# Side-chain swaps in a minibinder against an Actinomycetes metal-dependent phosphohydrolase

The target was a metal-dependent phosphohydrolase from Actinomycetes.

Target sequence: MTCAHDDQLVRRWVELAGEPAARFGRELISRYREPHRRYHTAEHLARMLDFVDFLEAGAESSGPVPRTPSIAVRYAVWFHDAVYQVDGPGSSGPGNEERSARLAGEVLRAMGLPGALAVEVSRLVRCTAEHRVHTTDHDGAVLCDADLAILGSGDRAYRRYAEQIRQEYRAVPEPQFRAGRAAVLRSLLGRIAIYNTARARALLESKARVNIAAELERLTTRA

Starting binder sequence: MEKKLNKPKDKNPNLKDFETEPISWDEQERLAGSDSEVPPSPLSQVFLLKDKDGNFYAAIFSFL

In silico complex, binder last:
């Protein structure tokens, strides 16, 4: 599993960033293989890249103006969970998404890429803190919908995802985890729309709401 | 007495080394002494951490 996925991911990185930058992709893959990760792994990265491809293909065919695939969005996918710490403190400082955004800016500049691209990728990564973007922010919408695609999955895939999240946060006591997860899920469910693109809404919105409501019931009826 | 949030240490200590409690974003902002570097987010939960020396820290978790 790991070797085959890593080879495919390295190839995708080289297609995006070029062969001279291959070492940066391997370093990112090693982050997504950190032993505390259960859901936020190289598999998540690979699936998210695939879903971005899917969403952009649909946008090209149905949008008012044809769009080219966004390299900024793809860089943002690679960096969006690059920093993922769920068992350590941060004093009033930035969370994982902000730390990942700062890392993206630093690494992209170290790769010799234009500063404007580094700024845009960092901005996109920051969007994954809320998964809510302005209606004109097409790239942000694609990225955030791809990051939340798991919510609209089938019952078994959703429950596995939820268990993987529990395991990542295993250092958090059960009452605090249940309350915190429930609060986040209620916030998503309270939105008029969870997904930002028309294609993701059509495909995932109804199932995501069913899945979230079912998990909320399980979180609030257990001792 | 007035609580203040400390900067993170060079090493990333385990949660088991802290007393923990969930707090609101309003409380986190008050404890930081000025606006946070990250604006309040309903998709994030904040925990106040207290170490054995009486120092306070915040942990920000998405649970997603």
């Amino acid at each position: 599993m790991t070797c085959a996925h890593d080879d495919q991911l390295v190839r995708r990185w080289v297609e995006l960033a070029g062969e001279p930058a291959a070492r940066f992709g391997r370093e990112l893959i090693s982050r997504y293989r950190e032993p505390h990760r259960r859901y936020h792994t190289a598999e998540h990265l690979a699936r998210m890249l695939d879903f971005v491809d899917f969403l952009e293909a649909g946008a090209e065919s149905s949008g008012p103006v044809p769009r080219t695939p966004s390299i900024a969005v793809r860089y943002a996918v690679w960096f969006h969970d690059a920093v993922y710490q769920v068992d350590g403190p941060g004093s009033s400082g930035p969370g994982n998404e902000e730390r990942s955004a700062r890392l993206a800016g630093e690494v992209l500049r170290a790769m010799g890429l234009p500063g404007a691209l580094a700024v845009e990728v960092s901005r996109l990564v920051r969007c994954t803190a809320e998964h809510r973007v302005h209606t004109t922010d097409h790239d942000g919408a694609v990225l955030c919908d791809a990051d939340l695609a798991i919510l609209g999955s089938g019952d078994r895939a959703y429950r596995r995802y939820a268990e993987q999240i529990r395991q990542e946060y295993r250092a958090v006591p059960e009452p605090q985890f249940r309350a915190g997860r429930a609060a986040v899920l209620r916030s998503l469910l309270g939105r008029i729309a969870i997904y930002n693109t028309a294609r993701a809404r059509a495909l995932l919105e109804s199932k995501a709401r069913v899945n979230i409501a079912a998990e909320l019931e399980r979180l609030t009826t257990r001792a | 007495m007035e609580k203040k949030l400390n900067k993170p240490k060079d090493k990333n200590p385990n949660l088991k080394d802290f007393e923990t409690e969930p707090i609101s974003w309003d409380e986190q902002e008050r404890l930081a002494g000025s606006d946070s570097e990250v604006p309040p987010s309903p998709l994030s939960q904040v925990f106040l951490l207290k170490d054995k020396d009486g120092n306070f820290y915040a942990a920000i978790f998405s649970f997603l």

Nothing was measured experimentally; all structures and effects on binding were computed.

Mutant 1. N12K was predicted to be affinity-reducing relative to the starting binder, which remained the working design. The binder's loop residue Asn12 had only grazed target Pro89. With a longer, positively charged lysine there, the binder could not be placed reliably, a loss that so marginal a contact did not explain.

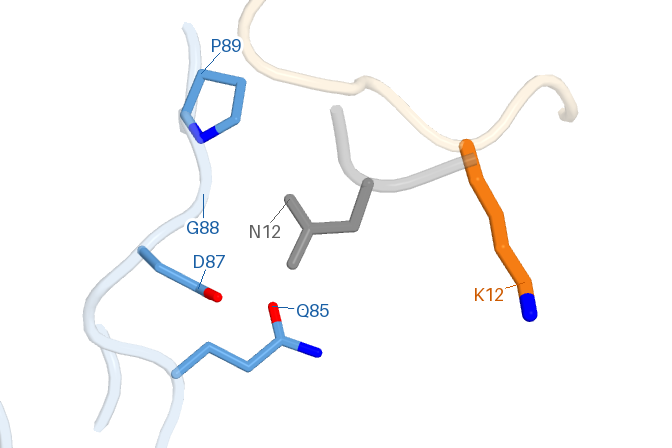
N12K overlaid on the earlier pose, with the old side chain in gray, the new one in orange, and target Gln85, Asp87, Gly88 and Pro89 in blue. Dashes in these pictures mark polar contacts in a single prediction; the text goes by what most predictions agree on, which may be fewer bonds.

Mutant 2. Once F18D/S62I was in the sequence, predicted affinity was far lower. In the binder's loops, Phe18 had rested on target Pro89, while Ser62 had lightly touched target Glu97, Tyr169 and Val184. No dependable complex emerged. Trading an aromatic ring for a carboxylate may have cost the proline contact, or isoleucine may have crowded its neighbors.

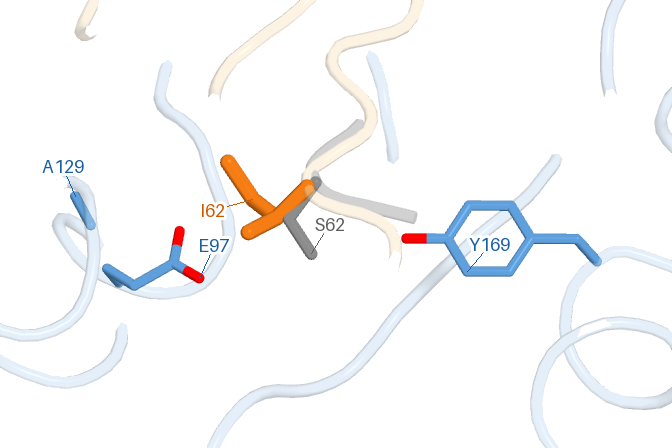
S62I with target Glu97, Ala129 and Tyr169.

Mutant 3. The binder with L5M/T20V/Y57E was predicted to underperform the working design. Its loop residue Leu5 had contacted target Ser92, Thr20 on strand 1 had hydrogen-bonded to target Gln176, and Tyr57 on strand 3 had lain against target Pro89 and Ser91. Valine lacks threonine's hydroxyl and glutamate lacks tyrosine's ring, but the mutant's placement was uncertain and no single swap could be blamed.

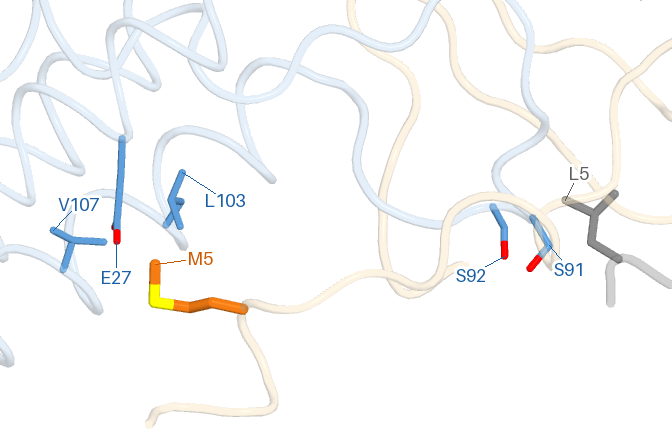
L5M overlaid on the earlier pose, with target Glu27, Ser91, Ser92, Leu103 and Val107.

Mutant 4. T20W/S44R rendered the binder more potent in predicted binding, and this mutant became the working design. On strand 1, Trp20 exchanged threonine's hydrogen bond to target Gln176 for packing across target Val172, Pro173 and Gln176. In a binder loop, Arg44 formed a salt bridge with target Glu97, where serine had made no stable contact.

Binder Leu15 and Gln45 also gained contacts with target Pro89 and Ala183, respectively, and binder Pro42 gained a backbone hydrogen bond to target Ser187, while binder Leu5 left target Ser92. The broad indole and the complementary charge were both plausible contributors.

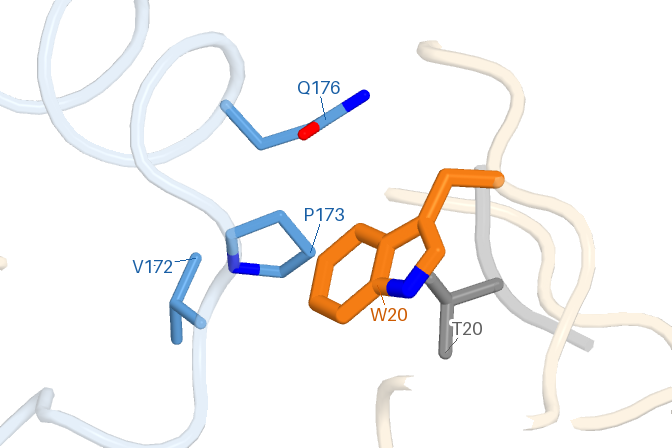
T20W with target Val172, Pro173 and Gln176.

Mutant 5. V38A was classed as affinity-neutral in the prediction and was not kept. The binder's loop residue Val38 had skimmed target Ser92, Gly93 and Gly95, and alanine still brushed Ser92 and Gly93. Valine's extra bulk apparently contributed little.

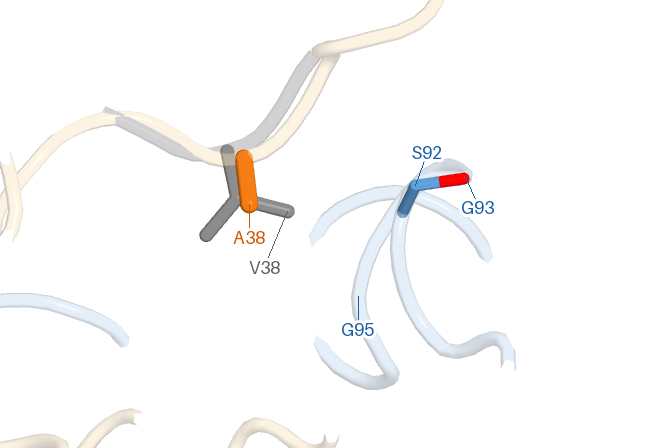
V38A with target Ser92, Gly93 and Gly95.

Mutant 6. With F63W in the sequence, computed affinity was far lower. Phe63, in the binder's C-terminal loop, had nestled among target Tyr169, Val172, Phe177, Gly180 and Arg181, with backbone hydrogen bonds to Tyr169 and Arg181. The mutant had no trustworthy binding mode. Since this swap stood alone, it suggested a site that fitted a phenyl ring too closely to accept an indole.

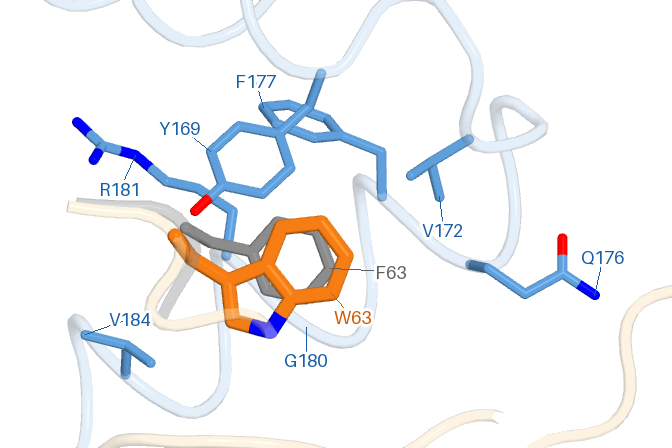
F63W with target Tyr169, Val172, Gln176, Phe177, Gly180, Arg181 and Val184.

Mutant 7. The binder with Y57F roughly matched the working design in predicted affinity and was not adopted. Either ring on strand 3 lay against target Pro89, so the hydroxyl seemed dispensable. The salt bridge from binder Arg44 to target Glu97 disappeared without evident cost, hinting that it was not a major anchor.

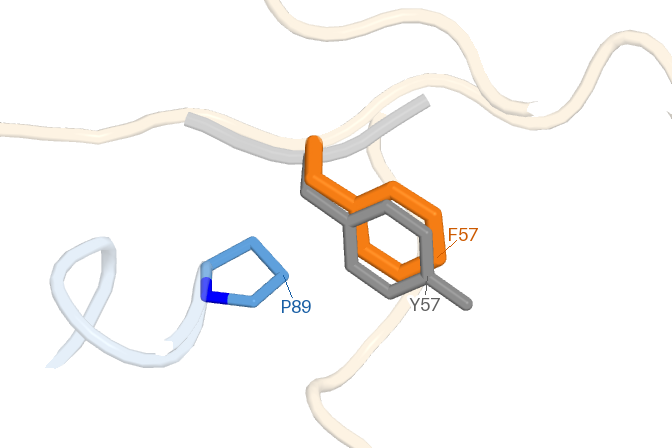
Y57F with target Pro89.

Mutant 8. P8M/F63Y left the binder far less potent in modelled binding. Its loop residue Pro8 had contacted target Pro89 and Gly90, and its Phe63 had filled the site around target Tyr169 and Phe177. New contacts could not be assigned with confidence. Tyrosine's hydroxyl may have been too bulky or polar for that site, although the methionine could also have contributed.

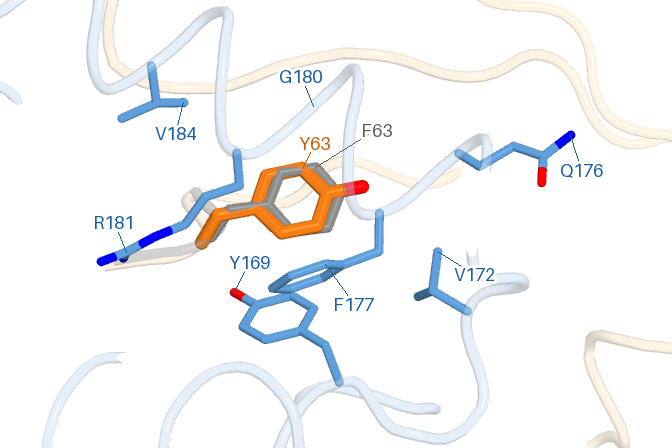
F63Y with target Tyr169, Val172, Gln176, Phe177, Gly180, Arg181 and Val184.

Mutant 9. S36I/V38A/F63Y was predicted to be strongly affinity-reducing. The binder's loop residues Ser36 and Val38 had made only glancing contact around target Ser92, and the mutant gave no reliable complex. V38A had been neutral alone, so suspicion again fell on tyrosine in place of the closely packed Phe63, though an effect of S36I was not excluded.

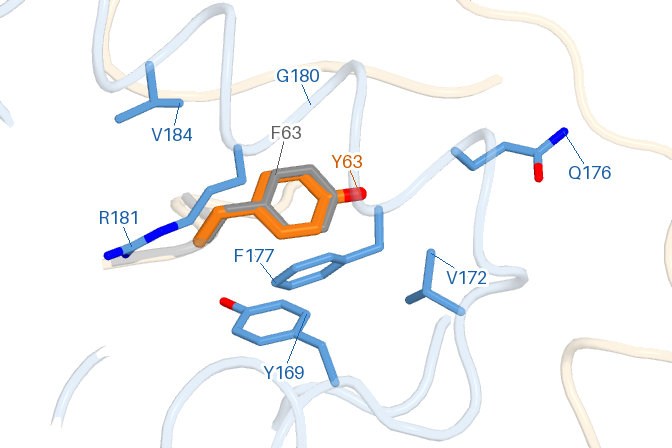
F63Y among target Tyr169, Val172, Gln176, Phe177, Gly180, Arg181 and Val184.

Mutant 10. Once P8V/R44F/F63D was introduced, expected affinity fell sharply. These loop swaps removed the proline beside target Pro89 and Gly90, the arginine paired with target Glu97, and the ring seated against target Tyr169 and Phe177. The bound arrangement was unresolved. A small, charged aspartate seemed a poor substitute for that ring, but its effect was not isolated.

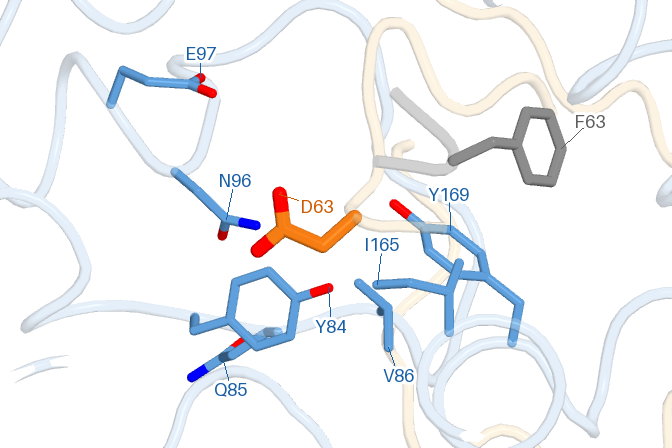
F63D overlaid on the earlier pose, with target Tyr84, Gln85, Val86, Asn96, Glu97, Ile165 and Tyr169.

Mutant 11. The binder with W20Y/F61R was predicted to fall far short of the working design. Its Trp20 had covered target Val172, Pro173 and Gln176, and its Phe61, on strand 3, had pressed against target Tyr169 and Val172. The mutant could not be positioned convincingly. Tyrosine preserved an aromatic face, making arginine's charge on a largely nonpolar patch the likelier, though unproven, cause.

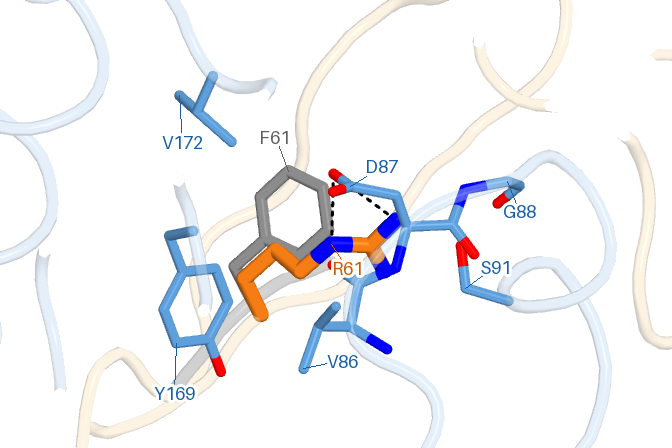
F61R with target Val86, Asp87, Gly88, Ser91, Tyr169 and Val172.

Mutant 12. N6D/F47N made the binder much less potent in predicted binding. Its loop position 6 had no lasting target contact before or after. On strand 2, Phe47 had leaned on target Gln176, whereas asparagine held no contact. Among other shifts, binder Leu43 lost target Leu188, and binder Leu15 moved from target Pro89 to Asp87. Removing the ring probably loosened the interface, although the added negative charge may also have mattered.

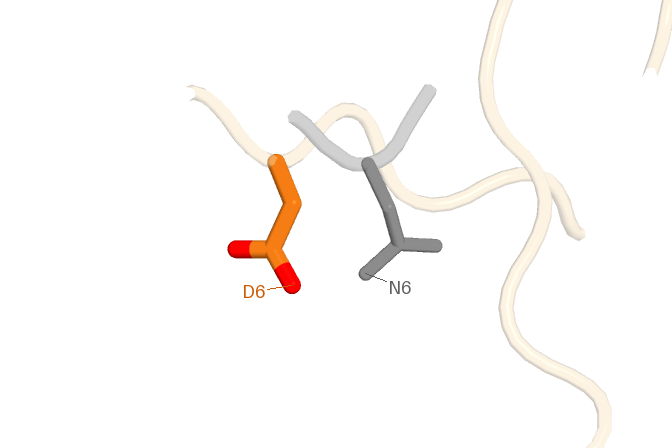
N6D, with no target residue close enough to be drawn.

Mutant 13. P42D was predicted to be affinity-enhancing and was carried into the working design. In this binder loop, Asp42 kept proline's backbone hydrogen bond to target Ser187, packed against that serine, and added salt bridges to target Arg132 and Arg191. Binder Leu43 also reached target Arg191, while binder Phe63 lost target Val172. Pairing a carboxylate with the target's arginines was the most likely source of the gain.

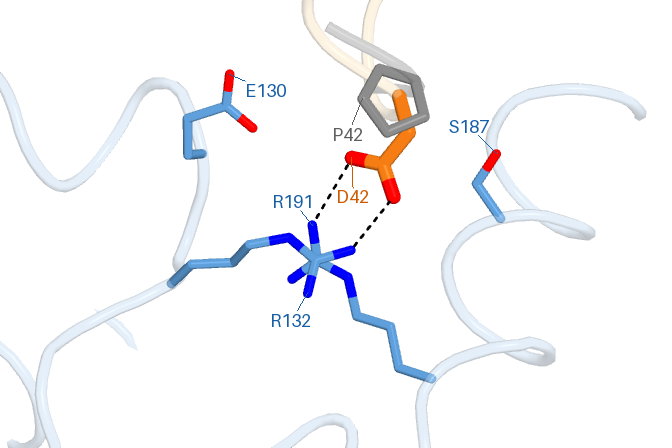
P42D with target Glu130, Arg132, Ser187 and Arg191.

Mutant 14. With P8L in place, computed affinity was essentially unchanged, and the swap was not retained. Leucine in this binder loop contacted target Pro89, where proline had contacted target Gly90, and binder Glu37 lost its salt bridge to target Arg102. Neither the proline nor that bridge appeared essential.

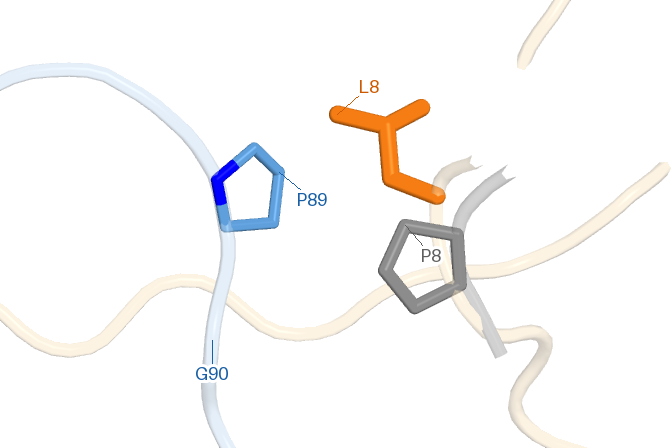
P8L with target Pro89 and Gly90.

Mutant 15. The binder with P13L/Q28Y/A58V was predicted to outbind the working design and replaced it. Its loop residue Leu13 lay on target Pro89 as proline had, and Val58 on strand 3 kept the backbone-to-backbone hydrogen bond with target Gly90. Position 28, in the binder's helix, had no stable target contact in either form.

Binder Pro8 lost target Gly90, binder Glu37 lost its bridge to target Arg102, and binder Ser62 lost a backbone hydrogen bond to target Tyr169. The contacts thus did not explain the gain, and no individual swap could be credited.

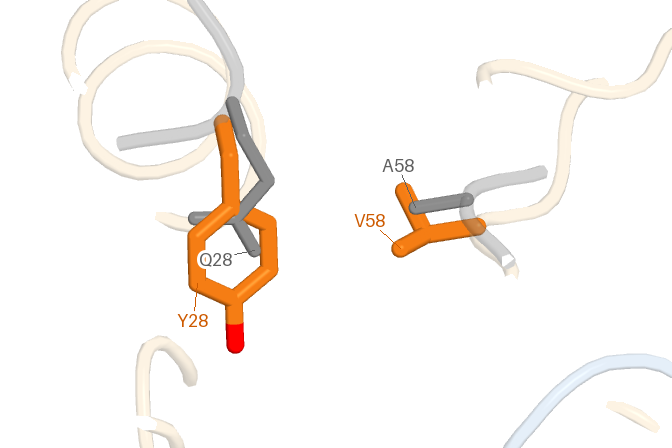
A58V and Q28Y, with no target residue close enough to be drawn.

Mutant 16. W20S rendered the binder less potent in modelled binding. Serine on strand 1 hydrogen-bonded to target Gln176, as the original threonine had, but gave up the indole's packing on target Val172, Pro173 and Gln176. Binder Leu15 also lost target Pro89 and Ala171, and binder Asp42 came near the like-charged target Glu130. Broad packing at position 20 appeared to be worth more than a hydrogen bond.

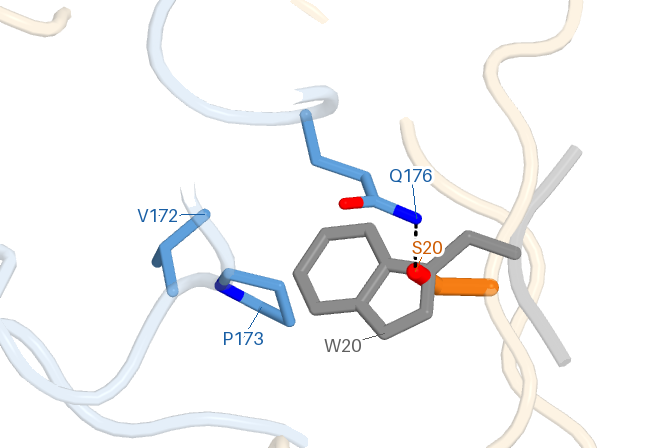
W20S with target Val172, Pro173 and Gln176.

Mutant 17. W20F/D42R/L43G was computed to be strongly affinity-reducing. Binder Phe20 retained tryptophan's partners. In the binder's loop, however, Arg42 lost the salt bridges to target Arg132 and Arg191 and only grazed target Glu130 and Ser187. Binder Leu43 had packed against target Glu130, Val184, Leu188 and Arg191, whereas glycine scarcely reached target Val184 and Ser187. Charge reversal and lost nonpolar bulk were the probable causes, in unknown proportions.

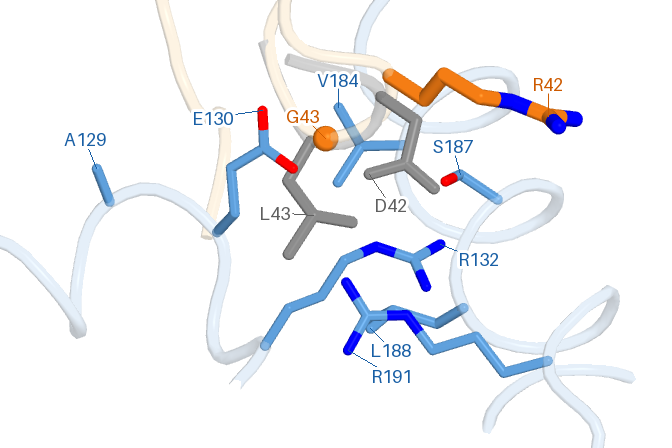
L43G and D42R with target Ala129, Glu130, Arg132, Val184, Ser187, Leu188 and Arg191.

The best design overall was mutant 15, which carried P13L/T20W/Q28Y/P42D/S44R/A58V and was predicted to bind far better than the starting binder. Its interface was modelled with confidence.

Final binder sequence: MEKKLNKPKDKNLNLKDFEWEPISWDEYERLAGSDSEVPPSDLRQVFLLKDKDGNFYVAIFSFL

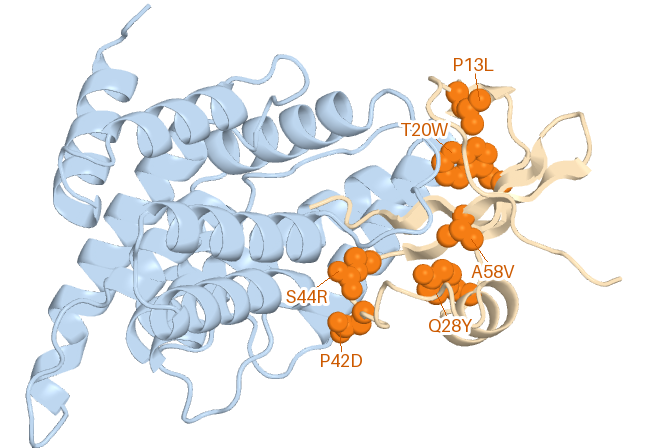
The whole final complex, with the target in pale blue, the binder in pale orange, and side chains that differ from the start as orange spheres.

The predictions favored a binder that presented aromatic side chains to the target surface from Tyr169 to Arg181. Binder position 63 appeared to need phenylalanine: tryptophan alone was strongly disfavored, as was every mutant with tyrosine or aspartate there. Position 20 favored a broad ring over target Val172, Pro173 and Gln176. Binder Phe47, Phe61 and, on target Pro89, Phe18 also seemed worth keeping, although that evidence came from combined swaps.

Beside target Arg132 and Arg191, the predictions favored aspartate at binder position 42, probably supported by a nonpolar Leu43 against target Val184 and Leu188. Salt bridges to target Glu97 and Arg102 seemed less important, and binder positions 8, 38 and 57 tolerated the nonpolar swaps tried singly. The predictions argued against enlarging the ring at 63, replacing interface rings with small polar or charged side chains, and combining a positive charge at 42 with loss of the side chain at 43.